The starting design is an 88-residue helical minibinder that lays its first and third helices against a bacterial DUF2958 domain-containing protein. All structures and binding effects described here are computed predictions, not measurements.

Target sequence: MKLLTKEIEKKLPPLSTNDNKKPEDIQIIIKFFHAYSNWTWYAIEGEREGDDFVFYGYVRGCENELGHFSLSELEEIRIKGIGIERDMYFGKHSLAEAMAKRL

Starting design: SAVEKARKLLEVWLRILDRKLEKLKNSGDTEAYNRVYSKSKEVKRKFSKFLKRVKNGGNPSLEELVRLIFAARRLIREAERALKRRRQ

A model of the two together, with the target as the first chain:
């Protein structure tokens, strides 16, 4: 599936936009996930970088933390032969909800 | 190829790192800036050596590029943590 569309890209504020906000006040724009693992990416910001796109957000996996990740990295991930998907049914959720494991 | 994809990805992270370094320099946190900058020069030096070796007919090492990518990503995180402390 296409992980990033032009419509969704427009919803992402640029990197560093949320630097002075509390997690409760930060909206998650995109959820990426792997269907057969615990890996989940909650993107709150992003911008183009050359031929790539760089996100910032909360990454759940081996370590659960805020960090940068790129579209090309997500597109290359295969776990048990299964790629990363975008949650098409993800509603309005705060970064605080993801960090508290309520998502 | 895997090597070409990794080289391009390292370039992306080095550009992000450079932008974080500029913000860190402008923040006035001289200790954090000097620490991250010094380590970034080492990553860039190693990347330069990799590129020269390949240009001279040496075999590219995917493992070396992956190690440099991890190093660049760690430096981005270090800069981000320092910037966040300054904003609070």

The site is an acidic surface built from strands, loops and part of a helix. On binder helix 1, Trp13 lies against target Val54, His68, Phe69, Ser70 and Glu73, Ile16 touches target Val54, and Lys5, Arg15 and Arg19 form salt bridges to target glutamates. On helix 3, Arg73 and Glu80 meet target His68, while Lys84 and Arg87 reach target Tyr56 and Asp19, respectively. Each variant changes one binder residue and is compared with the parent sequence, the best design up to that point.

Ile16His is expected to be a much weaker binder. The isoleucine on helix 1 rests against target Val54, whereas the histidine variant cannot be placed reliably on the target. A polar ring is probably a poor partner for the valine's methyl groups.

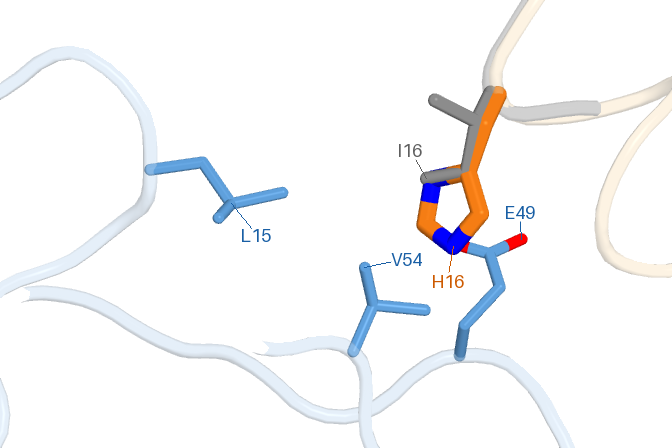
Ile16His laid onto the parent's pose, with the old side chain in gray, the new one in orange, and target Leu15, Glu49 and Val54 in blue. Here and below, any dashes link polar atoms that lie close in one sampled model; the text follows the consensus of the predictions, so the two can differ.

With Glu80Asp, predicted affinity is higher, and the change is carried forward. The glutamate on helix 3 leans on target His68, while aspartate, with the same charge and one methylene fewer, only grazes it. The shorter side chain may be easier to accommodate, but the contacts alone do not explain the gain.

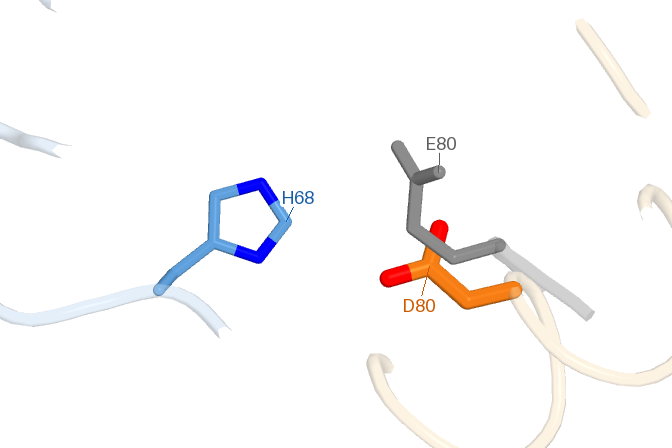
Glu80Asp beside target His68.

Computed binding goes up with Lys20Glu, which joins the parent sequence. The lysine on helix 1 hardly reaches target His68, but the glutamate settles against it. Binder Ile16 now also touches that histidine, Asp80 hydrogen-bonds to it, and Arg19 meets target Leu15. Although the site is acidic overall, the surroundings of His68 seem to suit a carboxylate better than an amine.

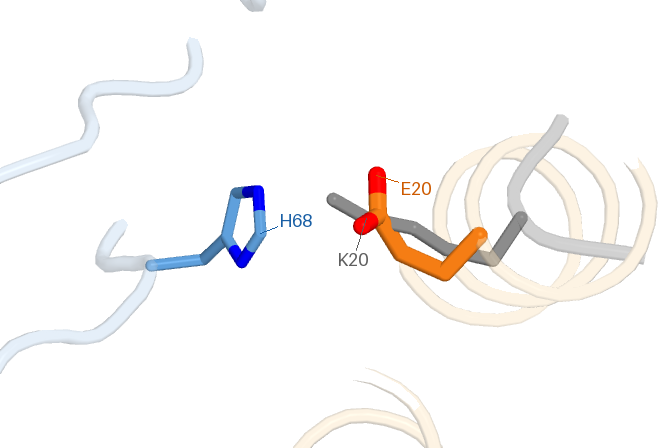
Lys20Glu next to target His68.

Lys8Asn leaves predicted affinity about the same and is not kept. The lysine on helix 1 forms a salt bridge with target Asp51, and the shorter, neutral asparagine has no lasting partner. That bridge apparently adds little, as is common when water competes for both charges.

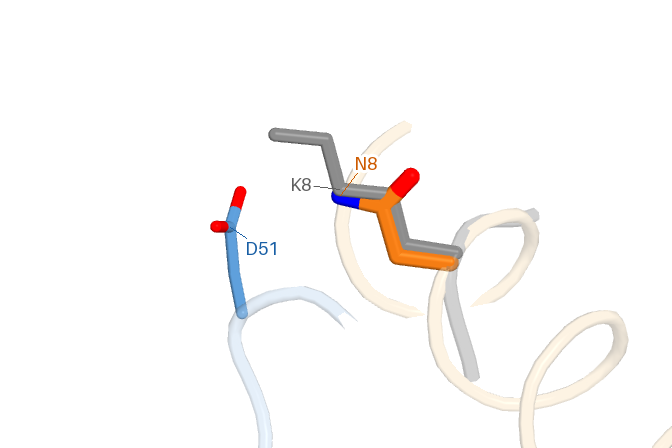
Lys8Asn with target Asp51.

Ile16Tyr is predicted to destabilize the complex greatly. In the parent, the isoleucine sits among target Glu49, Val54 and His68. Tyrosine keeps His68, hydrogen-bonds to it and reaches target Leu15, but leaves the other two. Some contacts form elsewhere, while binder Arg19, Glu20 and Lys23 lose interactions with target Leu15, His68 and Asp19, respectively. The large ring seems to disturb its neighbors more than a new hydrogen bond can repay.

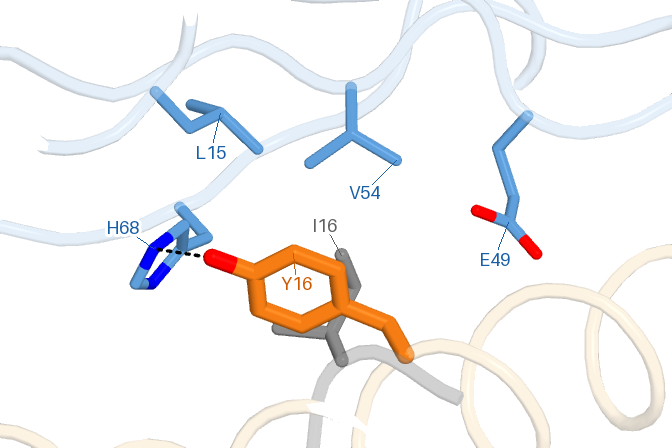
Ile16Tyr among target Leu15, Glu49, Val54 and His68.

For Trp13Gln, predicted affinity is far lower. The tryptophan spans target Val54, His68, Phe69, Ser70 and Glu73 and donates a hydrogen bond to that glutamate. With glutamine, no dependable binding arrangement emerges. Glutamine can also donate a hydrogen bond, which suggests that the broad indole surface is what is missed.

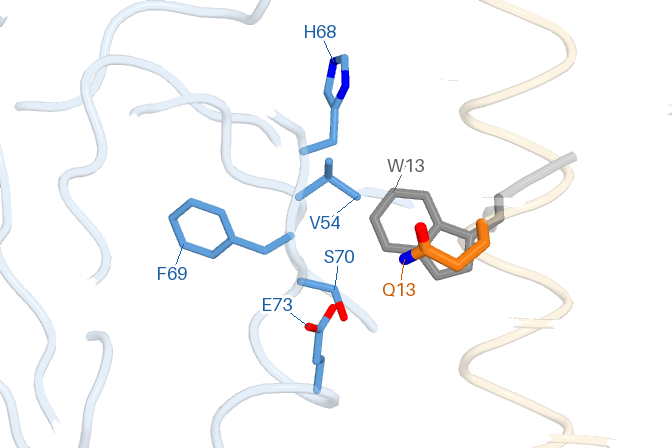
Trp13Gln with target Val54, His68, Phe69, Ser70 and Glu73.

Trp13Leu sends computed binding sharply down. Leucine makes no persistent contact with the patch that tryptophan covers. Binder Glu20 and Asp80 also lose interactions with target His68, although Asp80 finds target Tyr56 and Arg77 bridges to target Glu65. Hydrophobic character alone appears insufficient here without the indole's reach and shape.

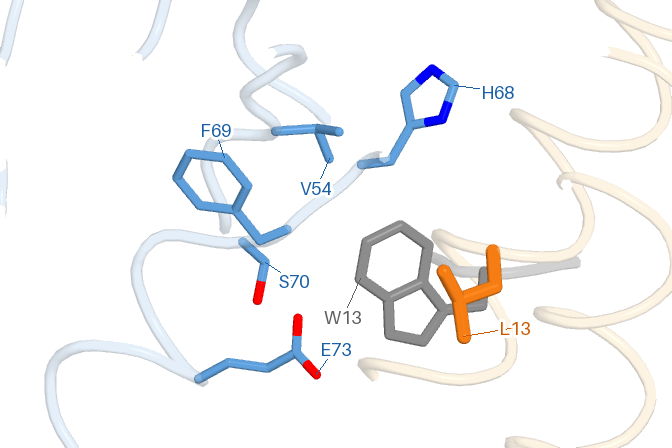
Trp13Leu facing target Val54, His68, Phe69, Ser70 and Glu73.

The Ile16Ala variant is expected to bind much more weakly. Alanine holds none of the isoleucine's contacts with target Glu49, Val54 and His68. A lone methyl group probably leaves a gap in the interface.

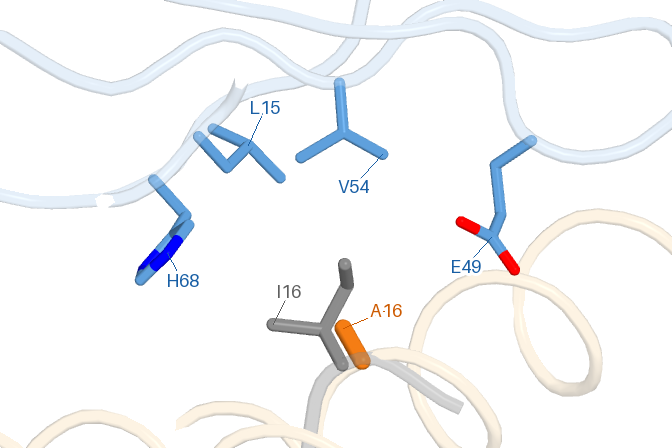
Ile16Ala near target Leu15, Glu49, Val54 and His68.

Lys84Arg is predicted to stabilize the complex and becomes part of the parent sequence. Before the change, this helix 3 lysine no longer has a consistent partner on the target. Arginine forms a salt bridge with target Glu65 and lies against Leu66. Since the charge is unchanged, the benefit likely comes from its longer reach and flat guanidinium group.

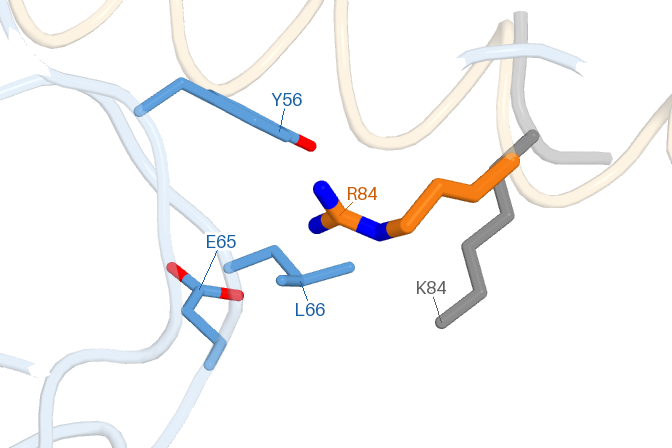
Lys84Arg with target Tyr56, Glu65 and Leu66.

With Trp13Glu, computed binding drops steeply. The parent's tryptophan covers the patch around target Val54 and Phe69, whereas this variant's position on the target is uncertain. Glutamate removes the aromatic surface and would put a negative charge near target Glu73, so repulsion may add to the lost packing.

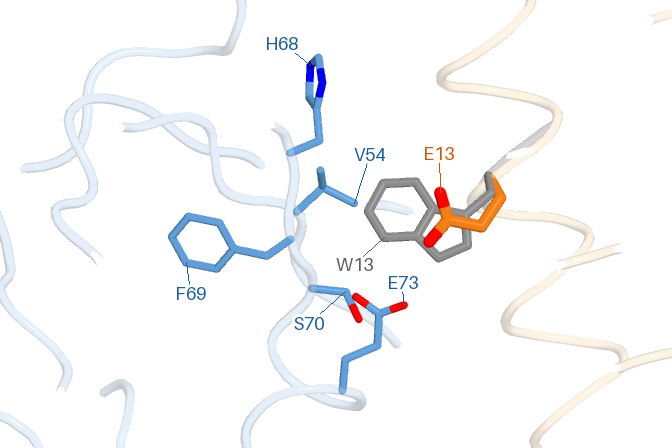
Trp13Glu laid onto the parent's pose, with target Val54, His68, Phe69, Ser70 and Glu73.

Leu9Arg is expected to bind about as well as the parent, which keeps its leucine. On helix 1, the leucine touches target Glu73. Arginine instead hydrogen-bonds to target Ser72 and pairs with Glu76, and binder Arg19 gains a bridge to target Glu49. The new polar contacts seem to offset the lost packing without improving on it.

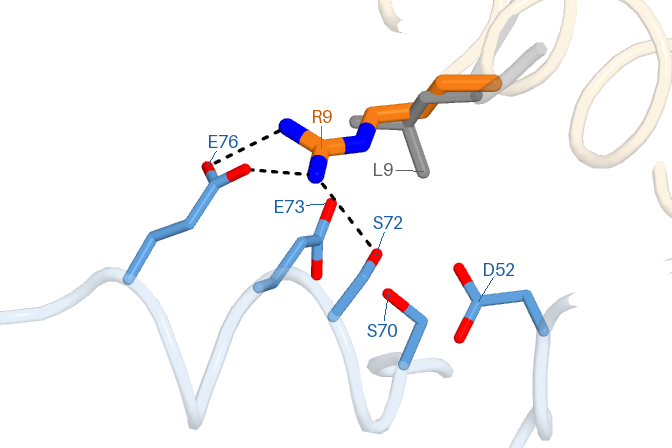
Leu9Arg among target Asp52, Ser70, Ser72, Glu73 and Glu76.

Predicted affinity is much lower for Arg15Leu. The arginine on helix 1 makes a salt bridge to target Glu49, and with leucine the complex cannot be modelled with confidence. This charge pair may matter far more than the one made by binder Lys8, though a single substitution cannot separate losing the charge from adding a hydrophobic group.

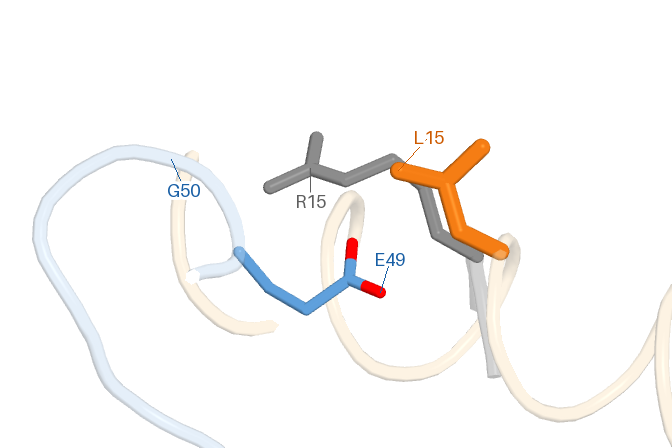
Arg15Leu beside target Glu49 and Gly50.

Ile16Lys is predicted to destabilize the complex severely. No reliable arrangement replaces the isoleucine's fit against target Glu49, Val54 and His68. Lysine could in principle pair with Glu49, but burying a charge beside the valine probably costs too much.

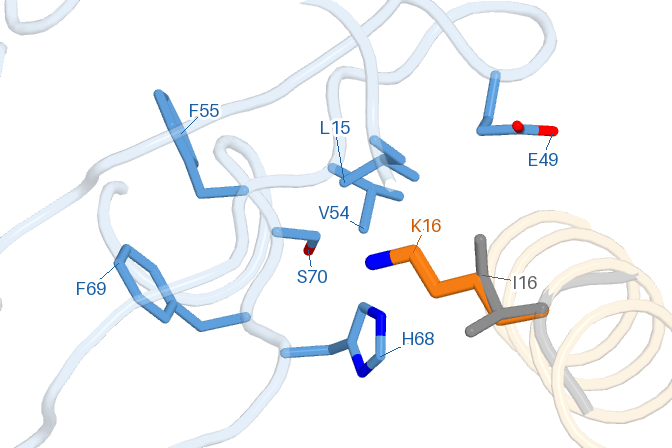
Ile16Lys laid onto the parent's pose, with target residues including Leu15, Glu49, Val54 and His68.

Computed binding holds roughly steady with Ile16Leu, and isoleucine stays. Leucine retains only target His68 among the old partners. Around it, binder Arg15 and Arg19 gain contacts with target Glu49 and Ile76 meets target His68, while binder Lys8, Arg19 and Glu20 give up others. An aliphatic side chain of the same size appears acceptable even when the details shift.

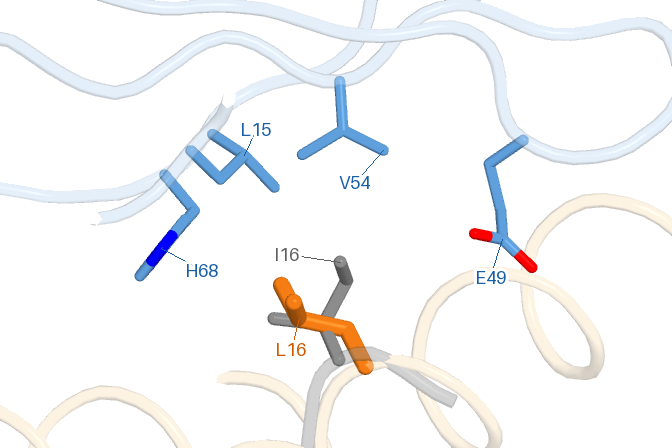
Ile16Leu with target Leu15, Glu49, Val54 and His68.

Ile16Ala, now in the parent that carries Arg84, lowers predicted affinity. Alanine again loses touch with target Glu49, Val54 and His68. Among other shifts, binder Arg19 moves its salt bridge from target Glu47 to Glu49, and Arg84 trades its bridge to target Glu65 for a hydrogen bond to Tyr56. The penalty is smaller than before, so Arg84 may cushion the missing packing.

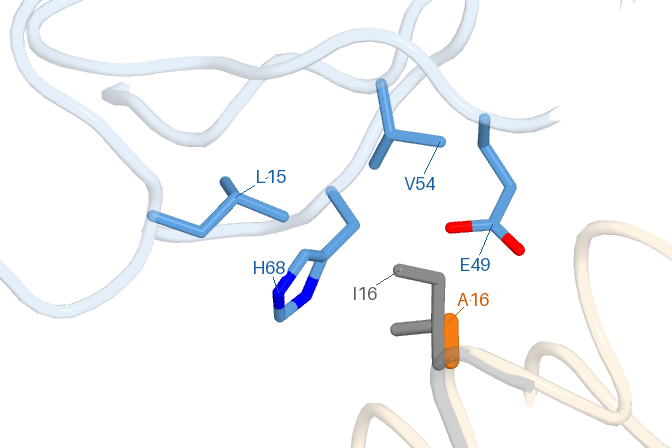
Ile16Ala alongside target Leu15, Glu49, Val54 and His68.

Ile16Phe is expected to be a far weaker binder. Phenylalanine keeps target Val54 and His68 and exchanges Glu49 for Leu15. A few contacts appear elsewhere, but, as with tyrosine, binder Arg19 comes off target Leu15 and Glu20 comes off target His68. That shared pattern points to the bulk of the ring, more than tyrosine's hydroxyl, as the likely problem.

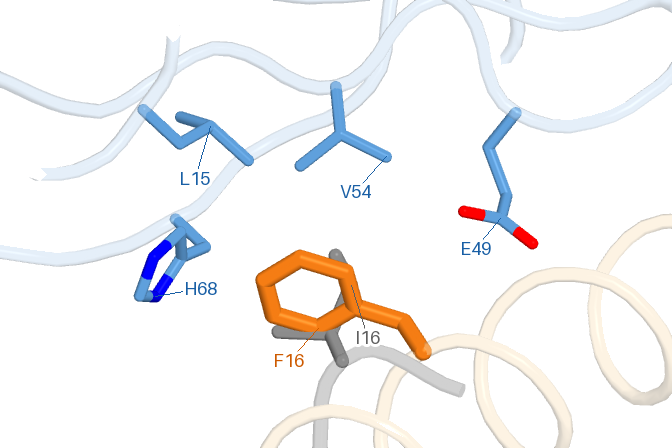
Ile16Phe among target Leu15, Glu49, Val54 and His68.

Arg77Asn makes little difference to computed binding and is not carried forward. The arginine on helix 3 rests on target Glu65, while asparagine finds no stable contact, and binder Asp80 switches its hydrogen bond from target His68 to Tyr56. Position 77 looks dispensable, perhaps because binder Arg84 already engages Glu65.

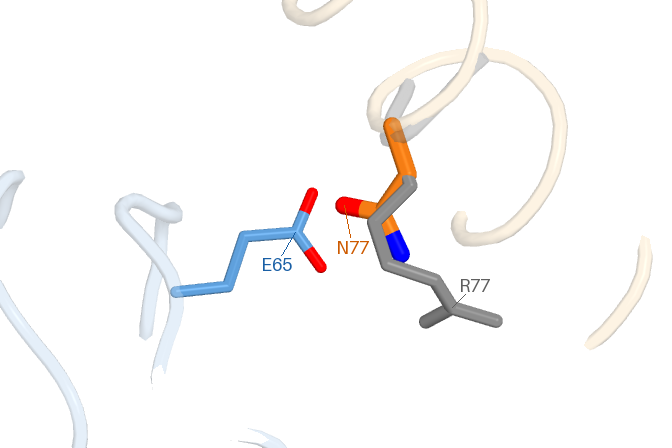
Arg77Asn next to target Glu65.

For Ile16Gln, predicted affinity falls a long way. The isoleucine's packing against target Glu49, Val54 and His68 gives way to a poorly defined complex. Glutamine is close to leucine in size, so its polar amide is the probable cause.

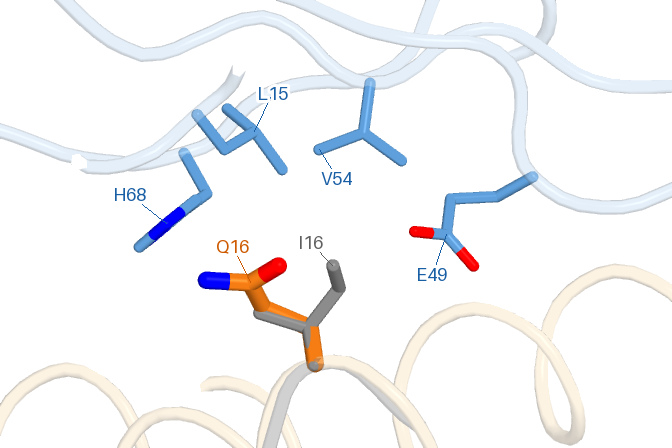
Ile16Gln laid onto the parent's pose, with target Leu15, Glu49, Val54 and His68.

The best design overall is Lys20Glu + Glu80Asp + Lys84Arg. Its predicted affinity is far higher than that of the starting design, and its interface is modelled with confidence.

Final sequence: SAVEKARKLLEVWLRILDRELEKLKNSGDTEAYNRVYSKSKEVKRKFSKFLKRVKNGGNPSLEELVRLIFAARRLIREADRALRRRRQ

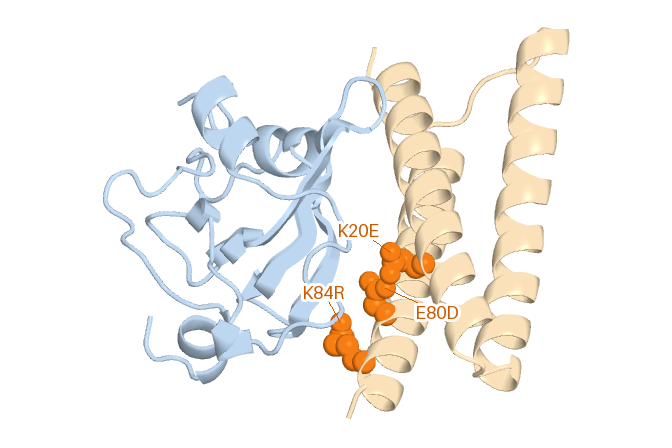
The whole final complex, with the target in pale blue, the binder in pale orange, and the side chains of Lys20Glu + Glu80Asp + Lys84Arg as orange spheres.

Against this target, the predictions favor a hydrophobic anchor on binder helix 1 surrounded by well-placed charges. Position 13 calls for tryptophan, which covers the patch around target Val54 and Phe69 and hydrogen-bonds to Glu73. Position 16 calls for a medium-sized aliphatic side chain, isoleucine or leucine, next to target His68. Position 15 is best left as arginine, paired with target Glu49.

Around that anchor, the predictions favor glutamate at binder position 20 and the shorter aspartate at 80, both facing target His68, and arginine at 84 to reach target Glu65 and Leu66. Binder positions 8, 9 and 77 each tolerate the one replacement tried. The changes to avoid are smaller side chains at 13, whether polar or aliphatic; tiny, polar, charged or aromatic ones at 16; and leucine in place of the arginine at 15. Positive charge is best aimed at particular target carboxylates, since at position 20 an acid is predicted to bind better than lysine even on this acidic surface.